Researcher: The target is YkhA, a putative acyl-CoA thioester hydrolase from Bacillales, and the starting design is a 64-residue minibinder.

Target sequence: MSLTPKKPAESQVEMADIILPAQTNALGTIFGGEVMSYVDRIASIAASRHSGQSVVTASFDSLDFLSPIRLGEVILLRAVVTWTGRTSMEIMVTIEAENSRTGERRVTGVSFLTFVAVDHAGRPVEVPPLEPETDAEKYQFELAKDRAAHRKQRREKFVY

Starting binder: SSRRIRRYRRRFRRFYRRFRRFLRRNGLSDRFTDEQIENFAEAMFFQPEVFSRKRFLAAVAAAR

In silico complex, binder last:
Amino acid sequence: MSLTPKKPAESQVEMADIILPAQTNALGTIFGGEVMSYVDRIASIAASRHSGQSVVTASFDSLDFLSPIRLGEVILLRAVVTWTGRTSMEIMVTIEAENSRTGERRVTGVSFLTFVAVDHAGRPVEVPPLEPETDAEKYQFELAKDRAAHRKQRREKFVY
Amino acid sequence: SSRRIRRYRRRFRRFYRRFRRFLRRNGLSDRFTDEQIENFAEAMFFQPEVFSRKRFLAAVAAAR
Repeated sequence: MSLTPKKPAESQVEMADIILPAQTNALGTIFGGEVMSYVDRIASIAASRHSGQSVVTASFDSLDFLSPIRLGEVILLRAVVTWTGRTSMEIMVTIEAENSRTGERRVTGVSFLTFVAVDHAGRPVEVPPLEPETDAEKYQFELAKDRAAHRKQRREKFVY
Repeated sequence: SSRRIRRYRRRFRRFYRRFRRFLRRNGLSDRFTDEQIENFAEAMFFQPEVFSRKRFLAAVAAAR
């Protein structure tokens, strides 16, 4: 019996937090490790919502910063499931900074992660297929399939 | 439909080329890999509800 597909909107997650001095370097910019922690947490929530299971981070496929986030700014994160394999899920996390005084927002980074759904014994379990709904989601799914194929080709390239 | 998906592909490709040109004109083209630029472009292009020229310019200006 196959699992009922889920739409990206069913698992989407957003969060916000303000950047505090303890999270910043001497120049007043947030440490990359702090951003990674935000990213991993929000992505795990999206993956859990999609699968209905416990999840583990299999890979930080990429984490790219366009610009720094500074002390006193609001960090905004949005996580969406962009692709599913049998037991795995690709999550895209978009990172924005918001000026807390004016409310102006800018994209400051992006991350792609792979999560695997697991049972109580830590064994991989199947996840619902992703069912993109809108035309934008369907095109984004095409892009994600290309990323997944590229990751597979890279692994096969290093086989002896 | 496949026609509307092809329309989105064309719009994304146009946005991506504009983003690369803007990065180049601002001396930022060597700061990022092609893969990073693709990822930033996807993040900006597929924002829900609100993508604007103002937010695009702010994001790239902050990268300087």

What is the site like?

Modeller: It spans a target helix bearing Asp135, Tyr139, Gln140, Leu143 and Arg147, strands bearing Asp64, Met92, Glu96 and Val110, and a loop bearing Leu66. The binder meets it with three helices and their connecting loops. All structures and outcomes here come from computer predictions, with nothing measured. Each round compares one binder edit with the reference, the best design so far.

Researcher: What does p.Glu49Asp do?

Modeller: It ranks lower. The binder's loop residue Glu49 has no lasting target contact, whereas the shorter Asp forms a salt bridge with target Arg78. Binder Val50 also gains target Glu96, and binder Arg55 gains target Arg105. These additions don't explain the decline, and the starting design remains the reference.

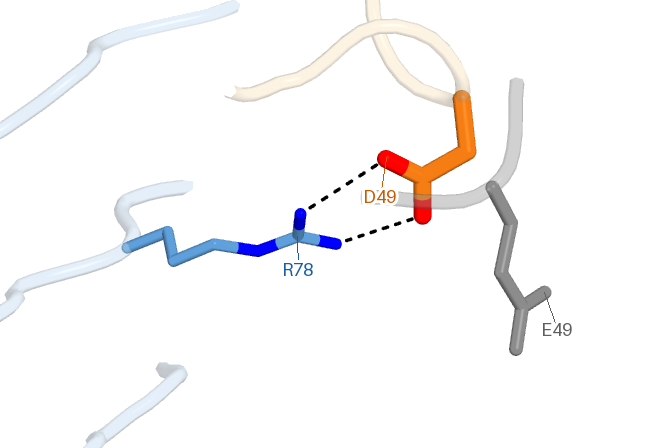
Close-up of p.Glu49Asp near target Arg78, with the old side chain gray, the new one orange and the target's residues blue. Here and below, any dashes link polar atoms that lie close in one sampled model; the text counts only contacts that most of the models share.

Researcher: How about p.Phe46Ile, in the same loop?

Modeller: Predicted binding is far weaker. The phenylalanine lies against Ala136, Tyr139, Gln140 and Leu143 on the target helix. With isoleucine, the binder can no longer be placed reliably. Both residues are hydrophobic, so the broad, flat ring probably supplies a fit that a smaller, branched side chain cannot.

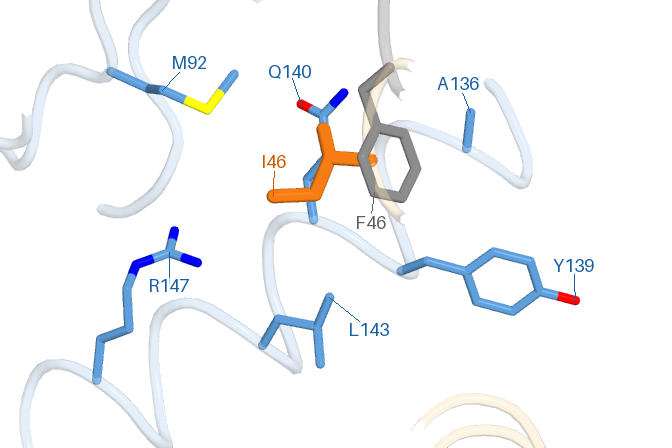
The p.Phe46Ile edit among target Ala136, Tyr139, Gln140 and Leu143.

Researcher: And p.Pro48Glu, two residues along?

Modeller: The modelled interface deteriorates. Proline rests against target Arg78, while glutamate finds no stable partner, despite having the opposite charge to that arginine. Binder Phe46 picks up new neighbors, but binder Ile5 loses target Tyr139, and binder Glu42 loses target Met92 and Gln140. Proline's rigidity may help hold the loop in shape.

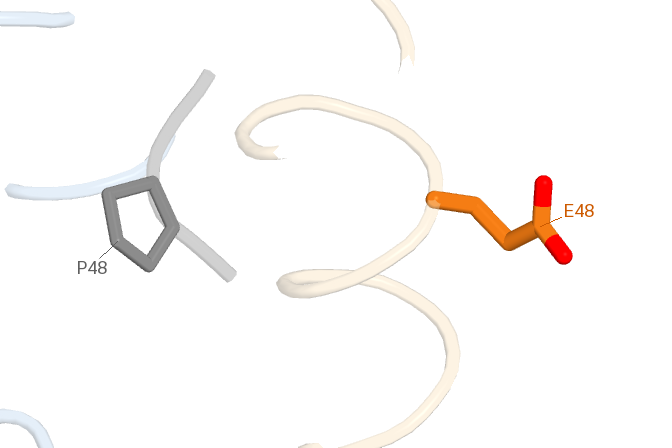
The p.Pro48Glu edit, with the old binder laid onto the new pose.

Researcher: What happens with p.Phe56Met, in the third helix?

Modeller: Predicted affinity rises, and this design becomes the reference. Neither side chain makes a persistent contact with the target, so the contacts offer no explanation. Flexible methionine might settle better within the binder than the rigid ring, but that is conjecture.

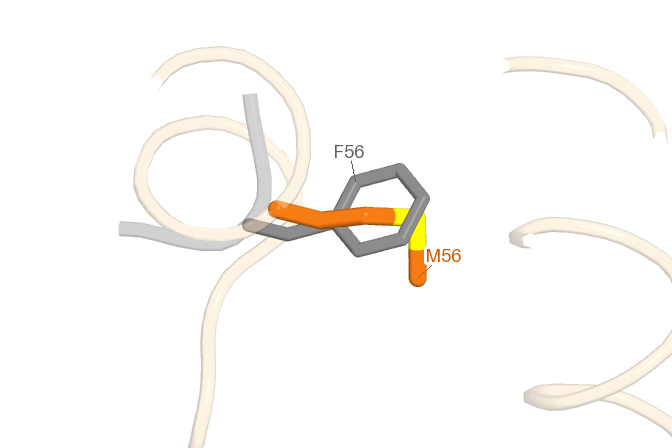
The p.Phe56Met edit, with no target residue close enough to draw.

Researcher: With Met56 in place, what does p.Ala43Leu give?

Modeller: It ranks far lower. This second-helix alanine sits against Thr94 and Val110 on the target's strands. Leucine keeps both and reaches Met92 and Val107 too, but its binder neighbors Glu42 and Met44 lose those same two residues, respectively, and other contacts rearrange. I infer that the space suits a methyl group, and extra bulk disturbs the packing around it.

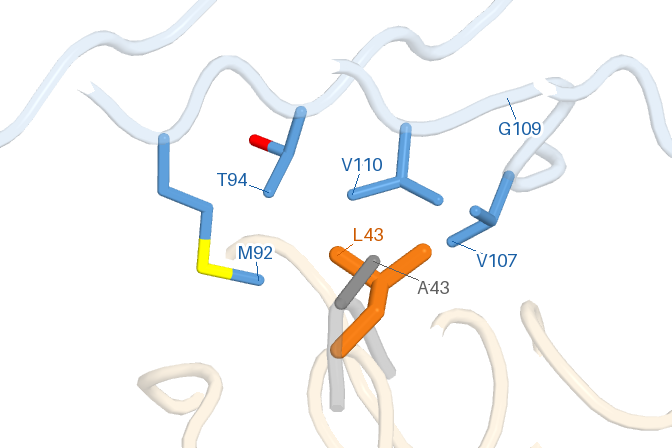
The p.Ala43Leu edit beside target Met92, Thr94, Val107 and Val110.

Researcher: What about p.Glu42Asp, next door?

Modeller: Predicted binding is weaker. Glutamate touches the target's Met92 and Leu143, hydrogen-bonds to Gln140 and forms a salt bridge with Arg147. Aspartate retains the bridge and Leu143, but loses Met92 and bonds to Gln140 through the backbone. Binder Pro48 also leaves target Arg78, while binder Gln47 gains target Thr94. Holding the charge closer to the binder's helix may force a less comfortable fit.

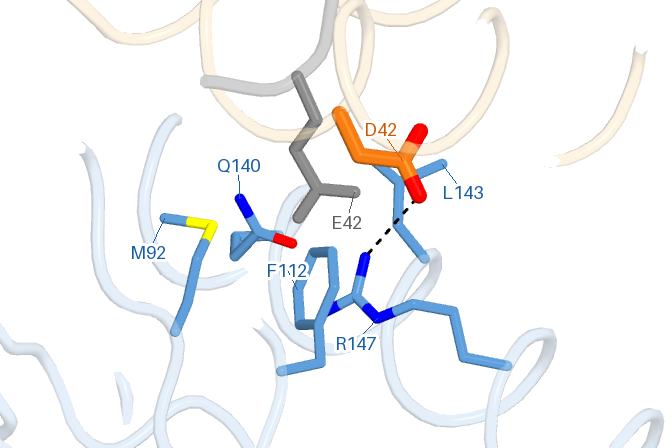
The p.Glu42Asp edit near target Met92, Gln140, Leu143 and Arg147.

Researcher: How does p.Ile5Met fare in the first helix?

Modeller: It ranks about the same, so the reference stands. Isoleucine leans on target Lys138, and methionine touches both Lys138 and Tyr139, while binder Glu42 loses its hydrogen bond to target Gln140. Either nonpolar side chain seems adequate against this part of the target helix.

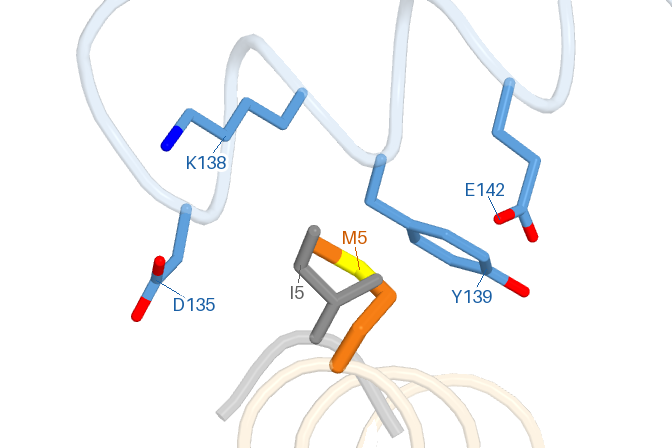
The p.Ile5Met edit beside target Lys138 and Tyr139.

Researcher: What is the effect of p.Glu42Arg?

Modeller: Predicted affinity falls sharply. Arginine still touches target Leu143, but the contacts with Met92 and Gln140 disappear, and the salt bridge gives way to a positive charge beside target Arg147. Repulsion between the two arginines is the likely cause, perhaps compounded by the added bulk.

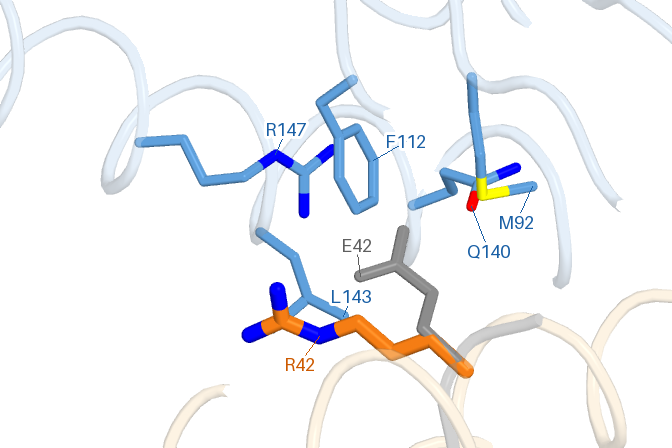
The p.Glu42Arg edit near target Leu143 and Arg147.

Researcher: And p.Arg4Ala, near the binder's N-terminus?

Modeller: The modelled interface is about as good as before, and the reference is retained. There, Arg4 lies against target Asp135 without the salt bridge seen in the starting design, and alanine preserves that touch. The bond from binder Glu42 to target Gln140 drops out again. The long, charged side chain appears dispensable.

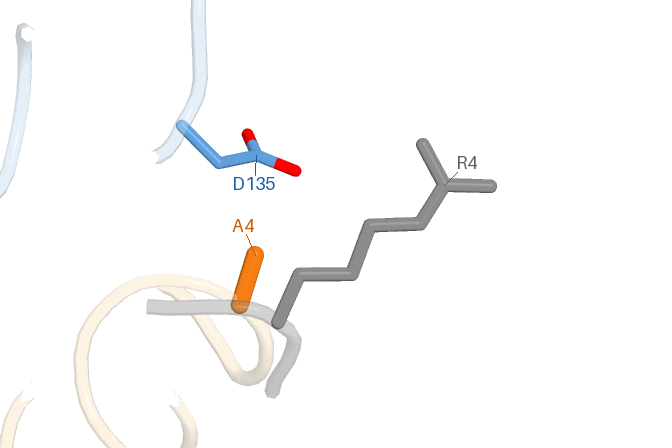
The p.Arg4Ala edit beside target Asp135.

Researcher: What does p.Glu42Gln do?

Modeller: Predicted binding is essentially unchanged, and the edit isn't adopted. Glutamine has glutamate's length without its charge. It stays against target Leu143 and hydrogen-bonds to Arg147 in place of the salt bridge, while giving up Met92 and Gln140. A negative charge therefore seems unnecessary here.

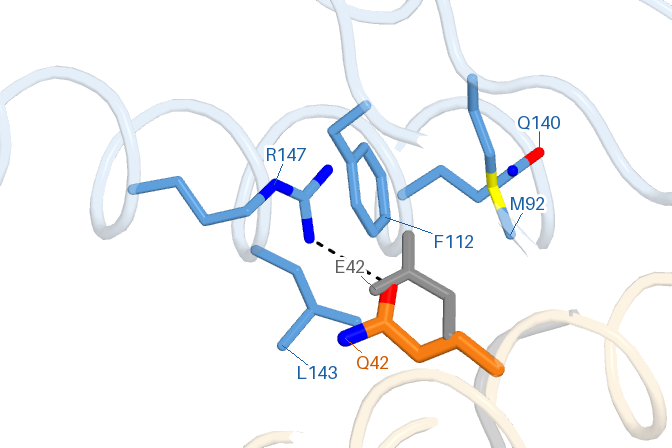
The p.Glu42Gln edit near target Gln140, Leu143 and Arg147.

Researcher: How does p.Arg55Trp turn out, in the third helix?

Modeller: It is computed to be unfavorable. Arginine forms a salt bridge with Glu96 on a target strand. Tryptophan instead lies against the target's Arg105 and Arg106, and binder Lys54 gains a bridge to target Glu104. Those contacts apparently don't make up for the lost charge pair.

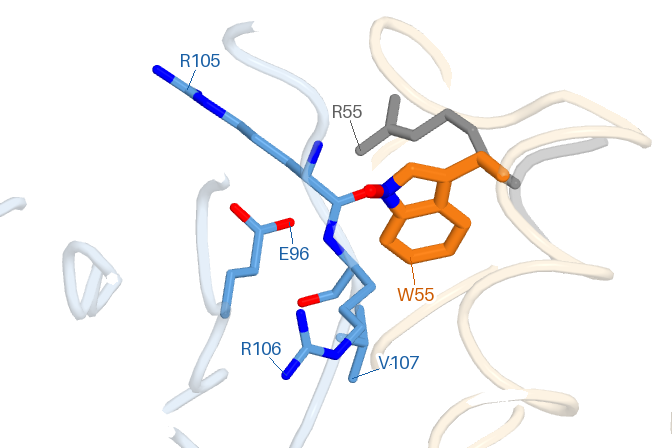
The p.Arg55Trp edit near target Glu96, Arg105 and Arg106.

Researcher: And p.Arg55Ile, at the same position?

Modeller: This also ranks lower. Isoleucine loses the bridge to target Glu96 and makes no consistent contact in return. Two differently shaped hydrophobic replacements both fall short, which suggests that arginine's reach and positive charge matter.

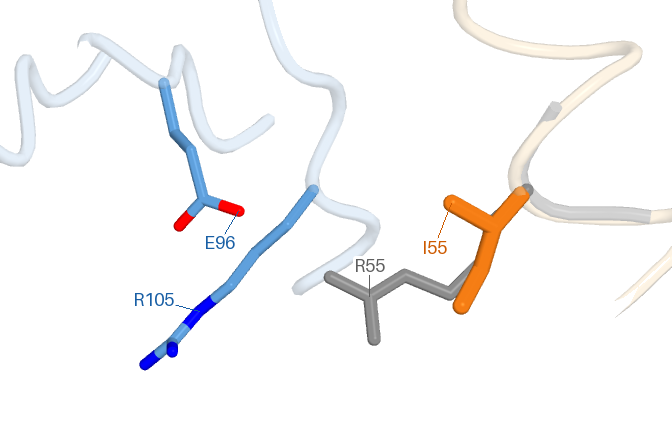
The p.Arg55Ile edit near target Glu96 and Arg105.

Researcher: What comes of p.Glu42Asn?

Modeller: Predicted affinity holds level, so the reference keeps glutamate. Asparagine hydrogen-bonds to target Gln140 but lets go of Met92, Leu143 and Arg147. Since it is about the size of aspartate, shortness alone cannot account for that earlier decline. A short side chain may be awkward here only when charged, though the contacts don't settle it.

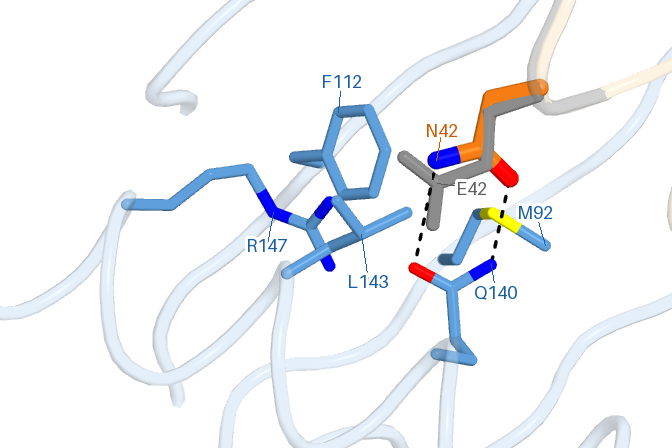
The p.Glu42Asn edit near target Gln140, Leu143 and Arg147.

Researcher: What about p.Gln36Thr, earlier in that helix?

Modeller: The modelled interface deteriorates. Both glutamine and threonine touch target Asp64 and hydrogen-bond to it, so the contacts don't reveal why. Threonine is shorter and branches next to the backbone, which generally suits a helix less well and might strain the bond's geometry.

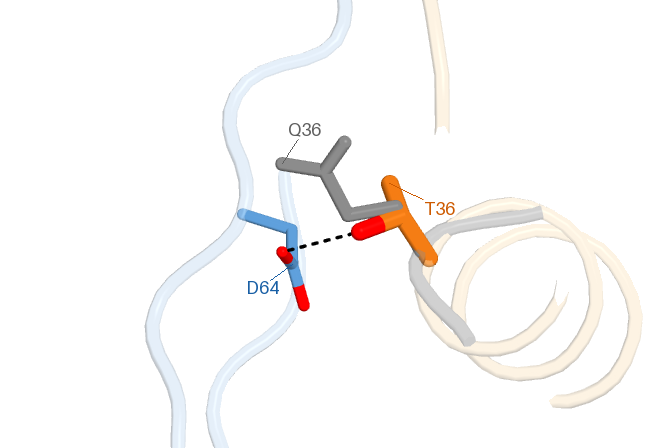
The p.Gln36Thr edit beside target Asp64.

Researcher: How does p.Ala59Leu compare?

Modeller: Predicted binding is weaker. This third-helix alanine only grazes the target's Leu66, Arg106 and Val107. Leucine settles against Leu66, but binder Ala63 loses its own contact there, and binder Glu49 gains a salt bridge with target Arg105. As at position 43, the larger side chain may displace a neighbor rather than fill empty space.

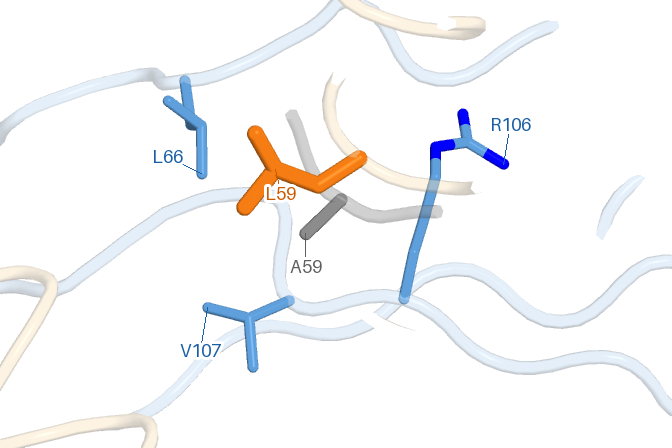
The p.Ala59Leu edit near target Leu66, Arg106 and Val107.

Researcher: And p.Glu42Met?

Modeller: It ranks about level with the reference, which stays. Methionine rests against the target's Phe112 and Leu143, with none of glutamate's polar bonds. Nonpolar packing seems an adequate substitute, and all three uncharged replacements are tolerated at this position.

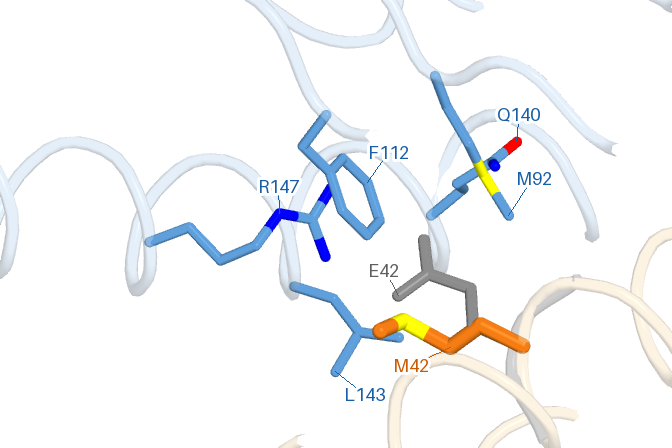
The p.Glu42Met edit beside target Phe112 and Leu143.

Researcher: What does p.Arg9Glu do in the first helix?

Modeller: The modelled interface improves, making this the new reference, with Met56 carried along. Arginine touches target Tyr139 and forms a salt bridge with Glu142. Glutamate keeps Tyr139 but loses the bridge, and binder Phe51 gains target Val107. The local contacts don't explain the improvement. One possibility is that a negative charge eases repulsion within this arginine-rich binder helix.

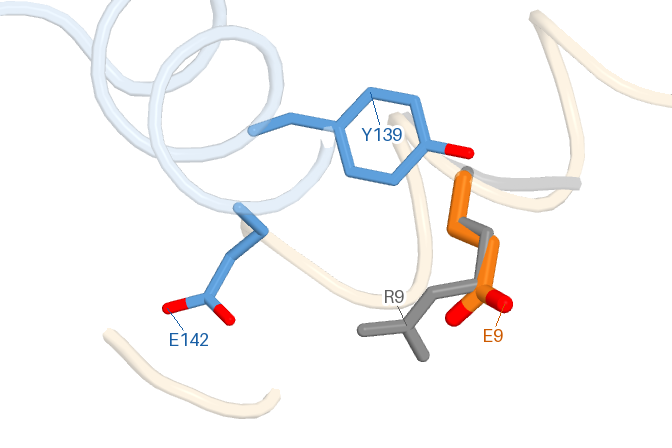
The p.Arg9Glu edit near target Tyr139 and Glu142.

Researcher: On that background, how does p.Ile5Val do?

Modeller: Predicted binding is much the same, so isoleucine stays. Valine is one carbon smaller, yet touches the same target residues, Lys138 and Tyr139. Together with the methionine result, this suggests some freedom in the size of the nonpolar side chain.

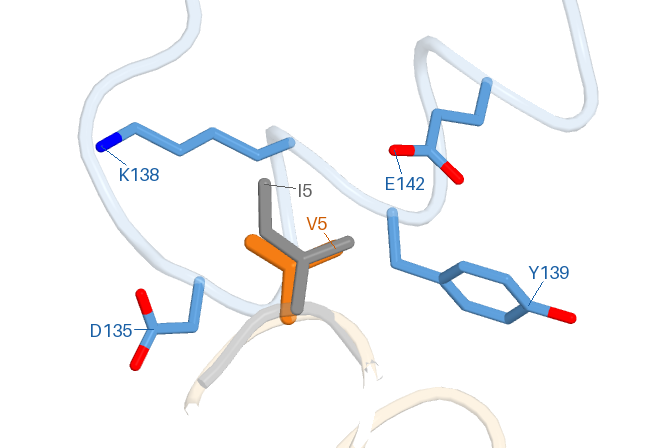
The p.Ile5Val edit beside target Lys138 and Tyr139.

Researcher: What happens with p.Ser52Ala, in the loop before the third helix?

Modeller: Predicted affinity falls. Neither residue engages the target consistently, but binder Phe51 loses target Val107, and binder Glu42 loses its bond to target Gln140. That bond also vanishes in neutral rounds, so it is a poor explanation. Serine's hydroxyl may instead help organize the loop and the start of the helix.

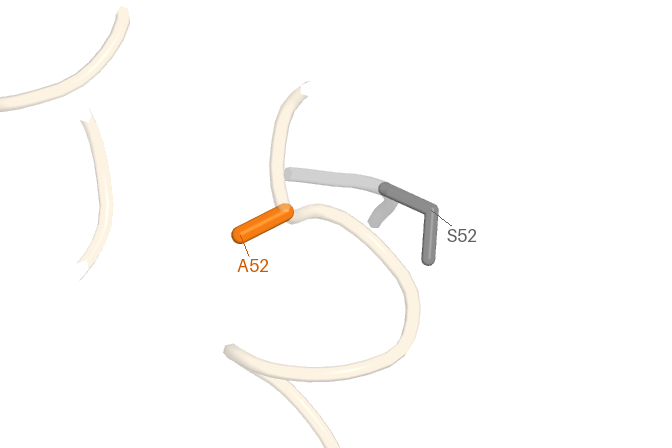
The p.Ser52Ala edit, with no target residue close enough to draw.

Researcher: Which design is best overall?

Modeller: The one carrying p.Phe56Met and p.Arg9Glu. It ranks far higher than the start and has a confidently predicted interface, although whether it really binds is unknown.

Final binder: SSRRIRRYERRFRRFYRRFRRFLRRNGLSDRFTDEQIENFAEAMFFQPEVFSRKRMLAAVAAAR

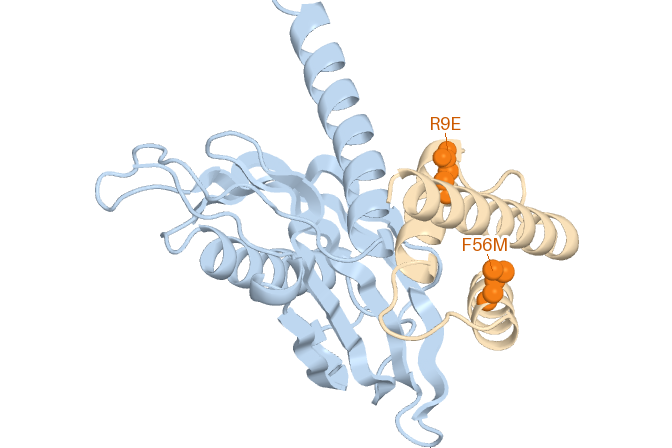
The whole final complex, with the target pale blue, the binder pale orange and the side chains that differ from the start as orange spheres.

Researcher: So what does this target want from a binder?

Modeller: The predictions favor an aromatic ring at binder position 46 against the target helix, and a small residue at 43 against the strands. They also favor arginine at 55 facing target Glu96, glutamine at 36 facing target Asp64, alanine at 59, and a loop that keeps Pro48, Glu49 and Ser52. Met56 and Glu9 help, perhaps through the binder's own structure.

Binder Tyr8 and Phe12 cover target Tyr139, and binder Phe32 and Phe40 meet target Leu66, but no round tests them. There is latitude at position 4, among nonpolar residues at 5, and at 42, where glutamate, glutamine, asparagine and methionine rank alike.

The changes to avoid are arginine or aspartate at 42, leucine at 43 or 59, hydrophobic replacements at 55, and giving up the ring at 46. Extra contacts alone are no guide: in these predictions, they often accompany a lower rank.